# Substitutions in a minibinder against maltose O-acetyltransferase

The target is maltose O-acetyltransferase from Pseudomonas sihuiensis.

Target sequence: MLIKVKGAILSVKDFIKHRLYGAPGYFASNVFSLTPSFRLVNFLLRLLGNEIGNGVTIHHGVYFTLPFRLEIGENSTVNAKSFLDTRMGIKIGANTMIGRESQIYTLTHHVNDDYFATTGAGVEIGDYVVIFPGVKIMPGVKVGNGAVVYPGAVVCRDVDENSIVGGVPARVIGERQSNKEYVLSYNMFWGV

Starting binder sequence: MSDDEFTPEELYAFGDENGLTEEFVEVILKLAQTSPADYTDEQWAELLEAFQKNGEYMLRQNQ

Predicted complex (target, then binder):
Amino acid sequence: MLIKVKGAILSVKDFIKHRLYGAPGYFASNVFSLTPSFRLVNFLLRLLGNEIGNGVTIHHGVYFTLPFRLEIGENSTVNAKSFLDTRMGIKIGANTMIGRESQIYTLTHHVNDDYFATTGAGVEIGDYVVIFPGVKIMPGVKVGNGAVVYPGAVVCRDVDENSIVGGVPARVIGERQSNKEYVLSYNMFWGV
Amino acid sequence: MSDDEFTPEELYAFGDENGLTEEFVEVILKLAQTSPADYTDEQWAELLEAFQKNGEYMLRQNQ
Repeated sequence: MLIKVKGAILSVKDFIKHRLYGAPGYFASNVFSLTPSFRLVNFLLRLLGNEIGNGVTIHHGVYFTLPFRLEIGENSTVNAKSFLDTRMGIKIGANTMIGRESQIYTLTHHVNDDYFATTGAGVEIGDYVVIFPGVKIMPGVKVGNGAVVYPGAVVCRDVDENSIVGGVPARVIGERQSNKEYVLSYNMFWGV
Repeated sequence: MSDDEFTPEELYAFGDENGLTEEFVEVILKLAQTSPADYTDEQWAELLEAFQKNGEYMLRQNQ
């Protein structure tokens, strides 16, 4: 069944979830950003139908535009004050780090469109990816397994597996040489 | 059952420490035994309203 809401065509289920857009979503997102317990945040996100792997840590101040359409693989971390625009979906693999104050966008506008049309596409980040602090990832980007994104980079294009990218806009600056024999952990004895 | 599940006692205790109201926890406990894939539209509306209200409460507590 489809219905029209604010000029968009939605299923009934999408309409119910769409009620969180804007100020209602801001209020709801604060349950997650103000709850310091990783275990509790993960539990609440799963209760809303998100796929959250074991050992995931979502730090304080992380904001979701919607508490839906989020997949995070085991042991991954989203560090403090990151912004996750989940509206078109975000998938993060296992053992991946999202650095502090990073931003992931899934909606934007066509600047050359006469009607300033909204466009978007989900973001996919693979396994064993390292996203350093302050990184911005644009809609539709796919970051391959083992890739590294250096601090402050703005990623406008896909990042190949095991590539190291940096800059604004981000460009390839090297290739990762690690065998990635770690399991990411908040209290990892050996690397923290 | 798993490290990521809460007993009612744990949820009330953690909730109190984290600013989750008893009303919020009661809604959560009611729905914890149901898969999100099986929620009715009314259950979704109740759950989303609970999140919105508790989020607003938490913001007031931090102002």

All structures and outcomes here are computed rather than measured, so real binding may differ.

## L to K at position 20

Binder L20 sits in a loop and rests against target L40. With lysine in its place, the predicted grip on the target loosens sharply. K20 touches target V31 and hydrogen bonds to T35, while binder D41 and L48 both lose target I16. A charge is probably costly beside this hydrophobic surface. The starting sequence remains the working design.

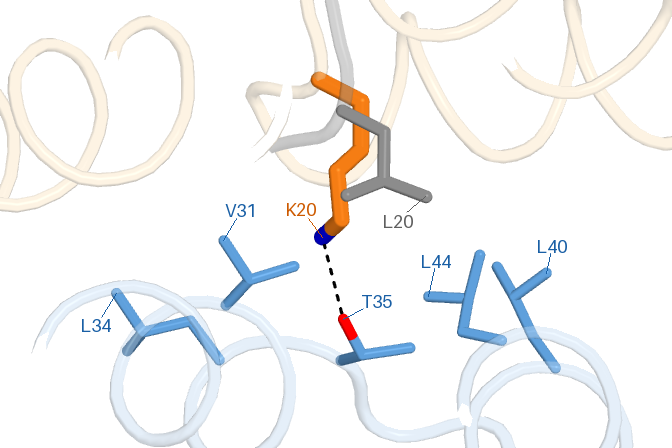
L to K at position 20, with the old side chain in gray, the new one in orange, and target V31, T35 and L40 among the residues in blue. Throughout, dashed lines are the polar contacts of just the one model drawn; some don't hold up in repeat predictions, and the text doesn't count them.

## D to R at position 41

Binder D41, in helix 3, touches target I16. In simulations of the complex, the arginine variant is predicted to bind about as favorably as the working design. R41 hydrogen bonds to the backbone of target L10 and lies against S11, and binder W44 shifts from target K17 to V12 and I16. These exchanges seem to balance, and D41 stays.

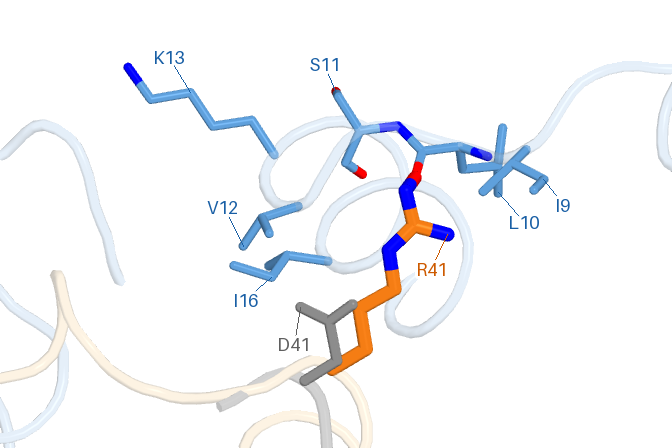
D to R at position 41, with target L10, S11 and I16.

## F to M at position 14

Binder F14, in helix 1, only grazes target S37, R39 and L40. By the model's reckoning, the methionine variant is a stronger binder than the working design. M14 makes only glancing contact with target S37 and L40, so the contacts do not explain the gain. M14 joins the working design.

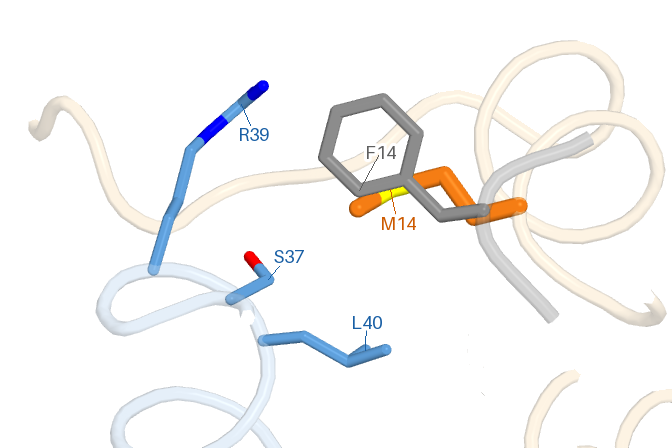
F to M at position 14, with target S37, R39 and L40.

## D to F at position 3

Binder D3, in the N-terminal loop, hydrogen bonds through its backbone to target R39. Once it becomes phenylalanine, the modelled interaction is preserved at about the same strength. F3 finds no lasting partner on the target, which suggests that the lost bond is worth little. The substitution is not kept.

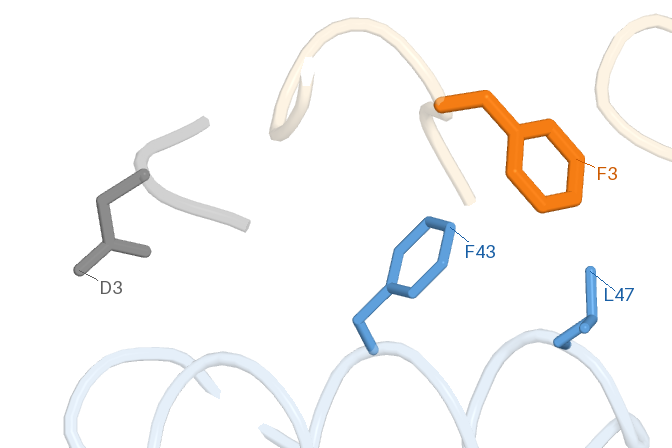
D to F at position 3, with the old binder laid onto the new pose, beside target F43 and L47.

## F to R at position 51

Binder F51, in helix 3, nestles among target A28, V31, F32, L44 and L48. Introducing arginine here greatly lowers the predicted affinity. The variant cannot be placed reliably on the target, so its contacts are unknown. Most likely this nonpolar pocket cannot compensate for burying a charge. F51 stays.

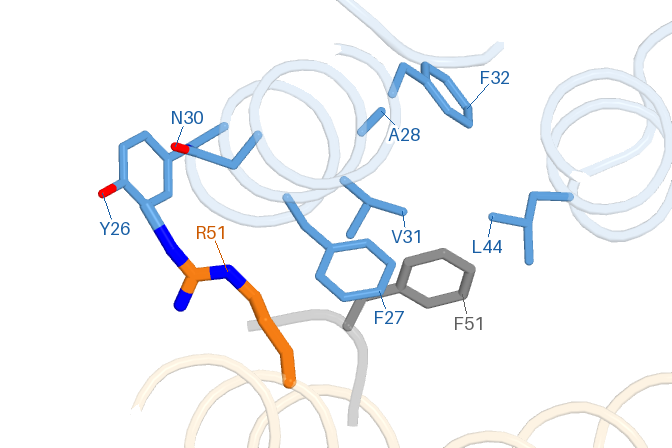
F to R at position 51, with target A28, V31, F32 and L44.

## D to N at position 4

Binder D4, in the N-terminal loop, lies against target R46 and forms a salt bridge with it. Substituting asparagine is likely a wash for predicted binding. N4 still touches that arginine and now hydrogen bonds to it, so a neutral polar group appears to serve as well as a charge. D4 is retained.

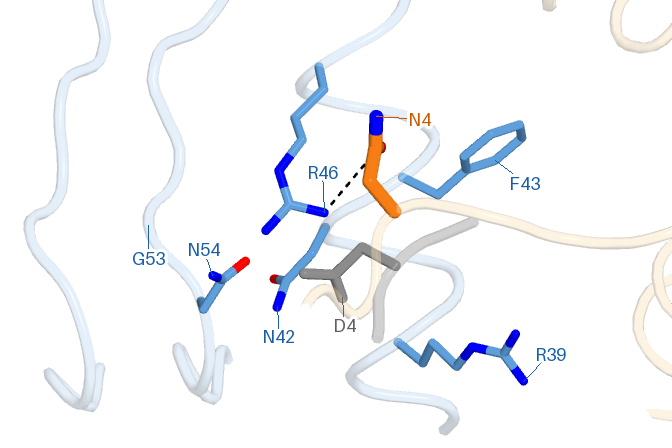
D to N at position 4, with target R39, F43 and R46.

## Y to R at position 39

Binder Y39, in the loop before helix 3, hydrogen bonds to the backbone of target L47. With arginine here, the computed grip tightens. Binder R39 keeps the bond and also packs against target L47, a contact that binder P36 gives up. Arginine may fit because its flexible stem can lie along the leucine while its tip donates the hydrogen bond. It is carried forward.

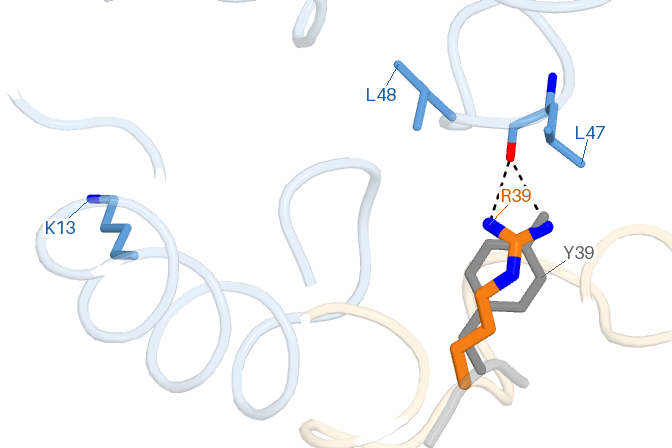
Y to R at position 39, with target K13, L47 and L48.

## E to W at position 56

Binder E56, in helix 3, rests on target F27. In simulations, the tryptophan variant is predicted to bind less favorably than the working design. W56 still meets that ring, but binder Q52 loses it, binder L59 loses target L34, and binder P36 loses target L48. The bulkier side chain may disturb how the helix sits. E56 stays.

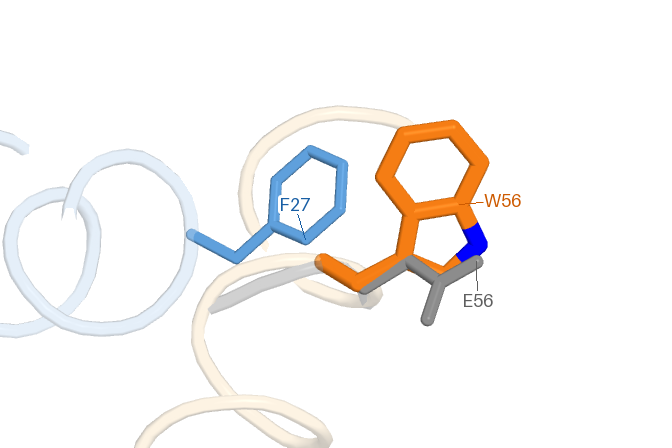
E to W at position 56, with target F27.

## A to E at position 37

Binder A37, a loop residue, has no persistent contact with the target. The model rates the glutamate variant about as good a binder as the working design. E37 merely brushes target A8 and L10, and binder L48 loses target L20. The position seems too peripheral to matter much, and A37 remains.

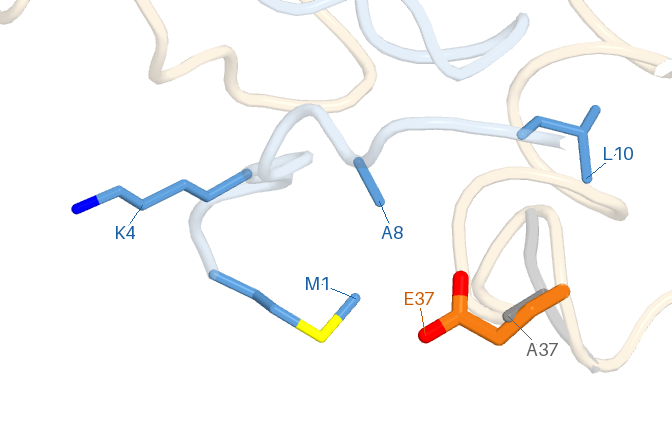
A to E at position 37, with target K4, A8 and L10.

## D to F at position 3, A to E at position 45 and N to Q at position 54

In the working design, binder D3 now hydrogen bonds to the backbone of target G55. In binder helix 3, A45 touches target F15 and N54 just reaches target V31. Once all three substitutions are made, the predicted interaction is strengthened.

Binder F3 lies against target F43, R46 and L47, E45 forms a salt bridge with target R19, and Q54 settles onto target V31. Binder E5 gains salt bridges with target R39 and R46 but loses its backbone bond to the former. Binder D4 stops packing against target R46, and E10 loses its salt bridge with target R39. Both charge pairing and added packing could help, but this variant cannot separate them. All three substitutions enter the working design.

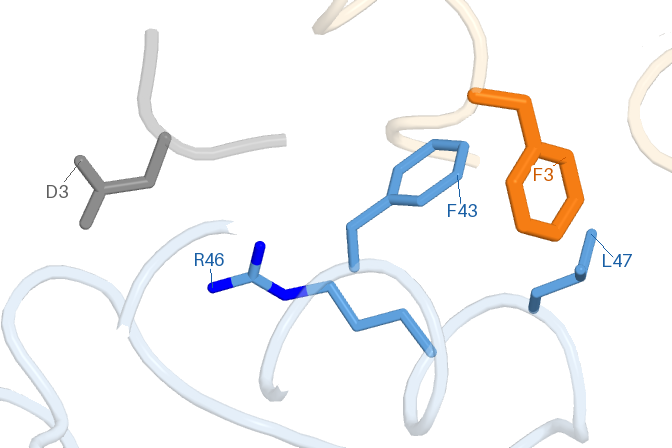
D to F at position 3, with the old binder superimposed on the new pose, beside target F43, R46 and L47.

## R to W at position 39

Binder R39 lies along target L47 and hydrogen bonds to its backbone. Introducing tryptophan lowers the computed affinity by a wide margin. W39 keeps the packing but not the bond, while binder P36 loses target G49 and binder L48 loses target F68. Binder E5 gains contacts with target R39 and F43. Since tyrosine and arginine both make the bond at position 39, its loss plausibly contributes to the drop. Arginine stays.

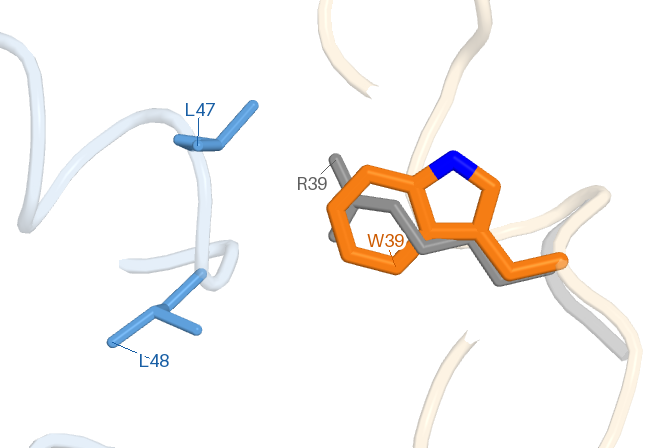
R to W at position 39, with target L47 and L48.

## D to E at position 41

Binder D41 now only skims target F15. Lengthening it to glutamate is expected to be a wash. E41 packs more fully against that ring and binder W44 picks up target V12, a reminder that extra contacts need not improve a prediction. Position 41 appears to tolerate either charge, and D41 is kept.

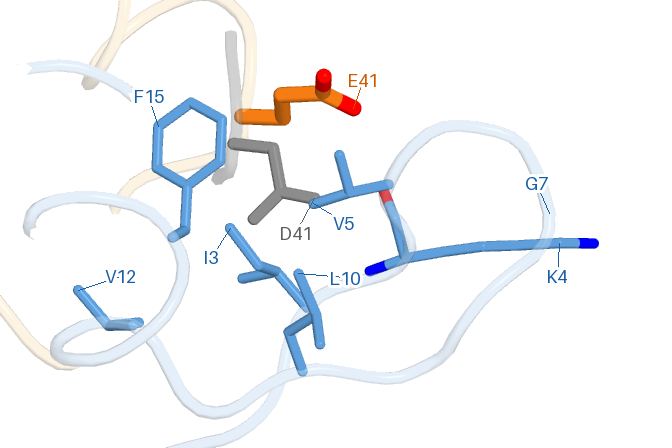
D to E at position 41, with target L10, V12 and F15.

## F to Y at position 3

Binder F3 covers target F43, R46 and L47. With tyrosine here, the modelled grip neither tightens nor loosens appreciably. Y3 holds no stable contact with the target, and binder E5 trades its salt bridge with target R39 for a backbone hydrogen bond. The ring's packing therefore seems dispensable. F3 remains.

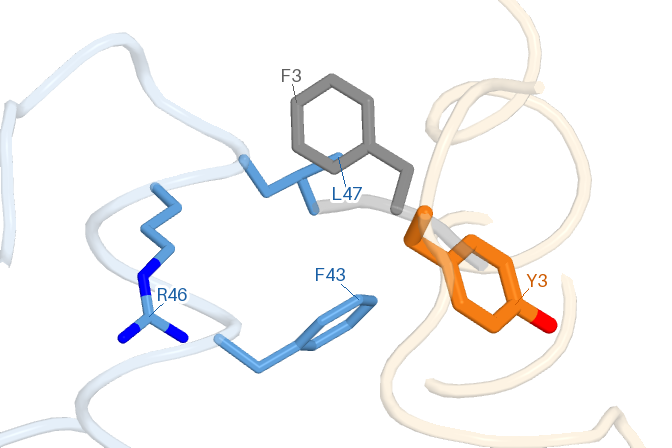
F to Y at position 3, with target F43, R46 and L47.

## I to L at position 28

Binder I28, in helix 2, meets target F43, L44 and L47. In simulations, the leucine variant is predicted to bind about as favorably as the working design. L28 keeps target L44 and L47 but loses F43, so a similarly sized hydrophobic side chain apparently suffices. I28 stays.

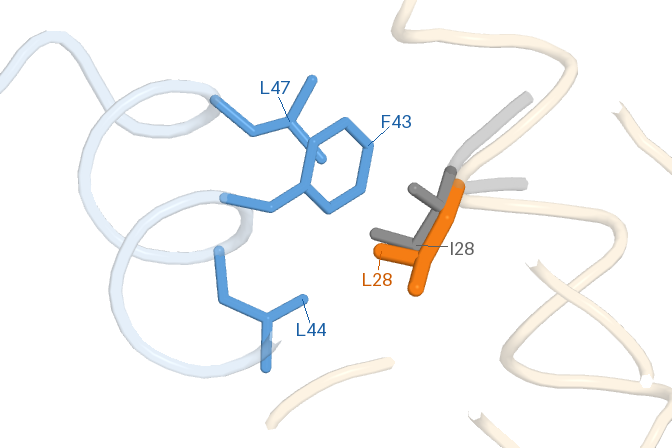
I to L at position 28, with target F43, L44 and L47.

## F to W at position 51

Binder F51 still occupies the pocket of target A28, V31, F32, L44 and L48. By the model's reckoning, the tryptophan variant is a weaker binder than the working design. W51 keeps all these partners and adds target L47, so the contacts alone do not account for the loss. The larger ring may crowd the pocket. F51 is retained.

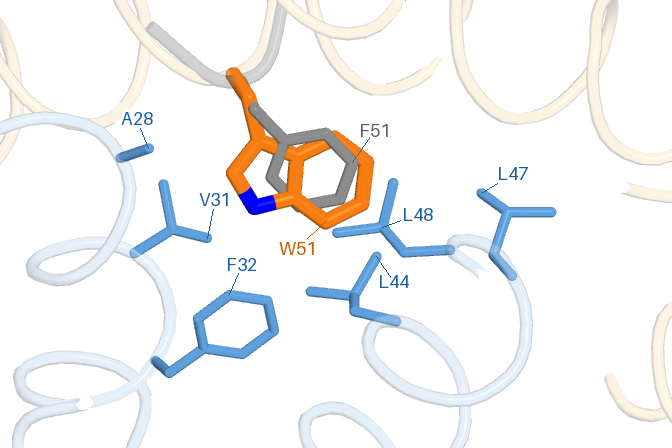
F to W at position 51, with target A28, V31, F32, L44, L47 and L48.

## S to V at position 2, L to M at position 11 and E to Q at position 49

Binder S2, in the N-terminal loop, has no regular target partner. Binder L11 in helix 1 touches target F43, and E49 in helix 3 forms a salt bridge with target R19. Once the three substitutions are made, the predicted interaction is roughly preserved.

Binder V2 stays unengaged, M11 reaches target L40 as well as F43, and Q49 only grazes target R19. Target F43 also gains binder E5 and loses binder I28. The changes may cancel, or each may be small. None is kept.

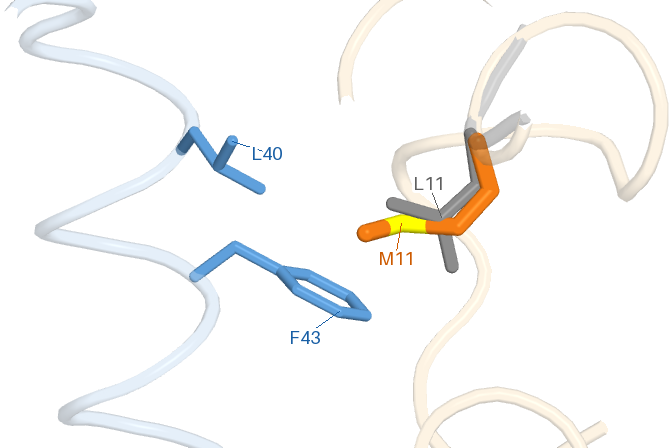
L to M at position 11, with target L40 and F43.

## F to D at position 3

Binder F3, which lies against target F43, R46 and L47, reverts to aspartate while E45 and Q54 stay in place. Introducing this substitution keeps the predicted affinity about level. D3 touches target R39, forms a salt bridge with R46 and hydrogen bonds to the backbone of G55. Binder E5 loses its salt bridges, while E10 regains one with target R39. The earlier three-substitution gain thus probably comes from E45, Q54 or both. The working design keeps F3.

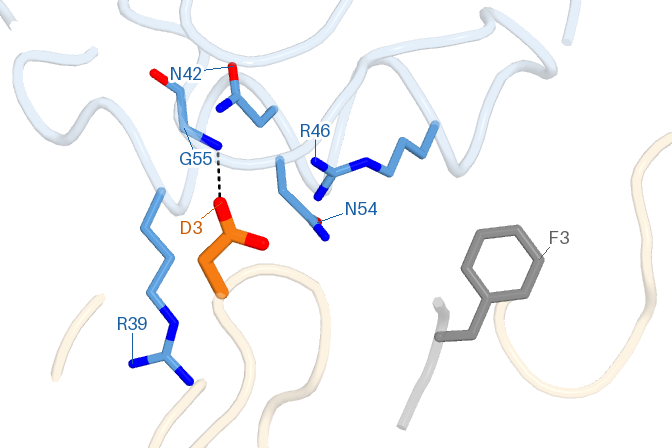
F to D at position 3, with target R39, R46 and G55.

## The resulting design

The best design carries D to F at position 3, F to M at position 14, Y to R at position 39, A to E at position 45 and N to Q at position 54. It is predicted to bind far better than the starting binder, and its interface is modelled with confidence.

Final binder sequence: MSFDEFTPEELYAMGDENGLTEEFVEVILKLAQTSPADRTDEQWEELLEAFQKQGEYMLRQNQ

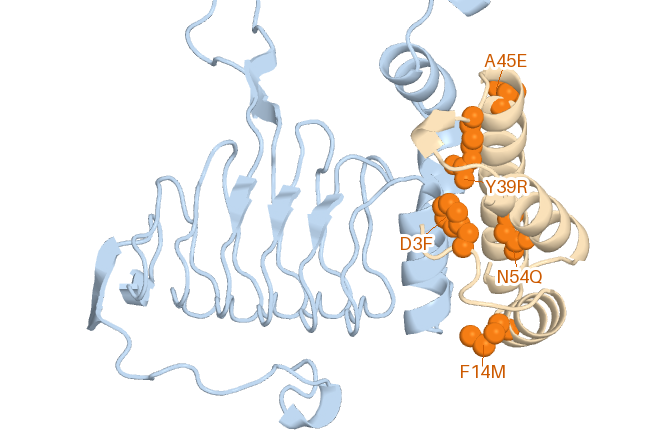
The whole final complex, with the target in pale blue, the binder in pale orange and the side chains that differ from the start as orange spheres.

## What this target wants from a binder

The predictions favor hydrophobic side chains over the target's nonpolar helical surface. Binder F6, L11, L20, F24 and I28 together cover target L40, F43, L44 and L47. From helix 3, binder W44 and L48 meet target I16 and F68, F51 fills the pocket around target V31 and F32, and M58 and L59 reach target L34. Among the residues tried, phenylalanine does best at position 51, and isoleucine or leucine serves at 28. Methionine is preferred to phenylalanine at 14, for unclear reasons.

Around this core, the predictions favor arginine at binder position 39, where it both touches target L47 and bonds to its backbone. They also favor the combination of glutamate at 45, facing target R19, and glutamine at 54, against target V31. Binder positions 3, 4, 37 and 41 tolerate the alternatives tried. The choices to avoid, according to the model, are a positive charge at 20 or 51 and tryptophan at 39, 51 or 56.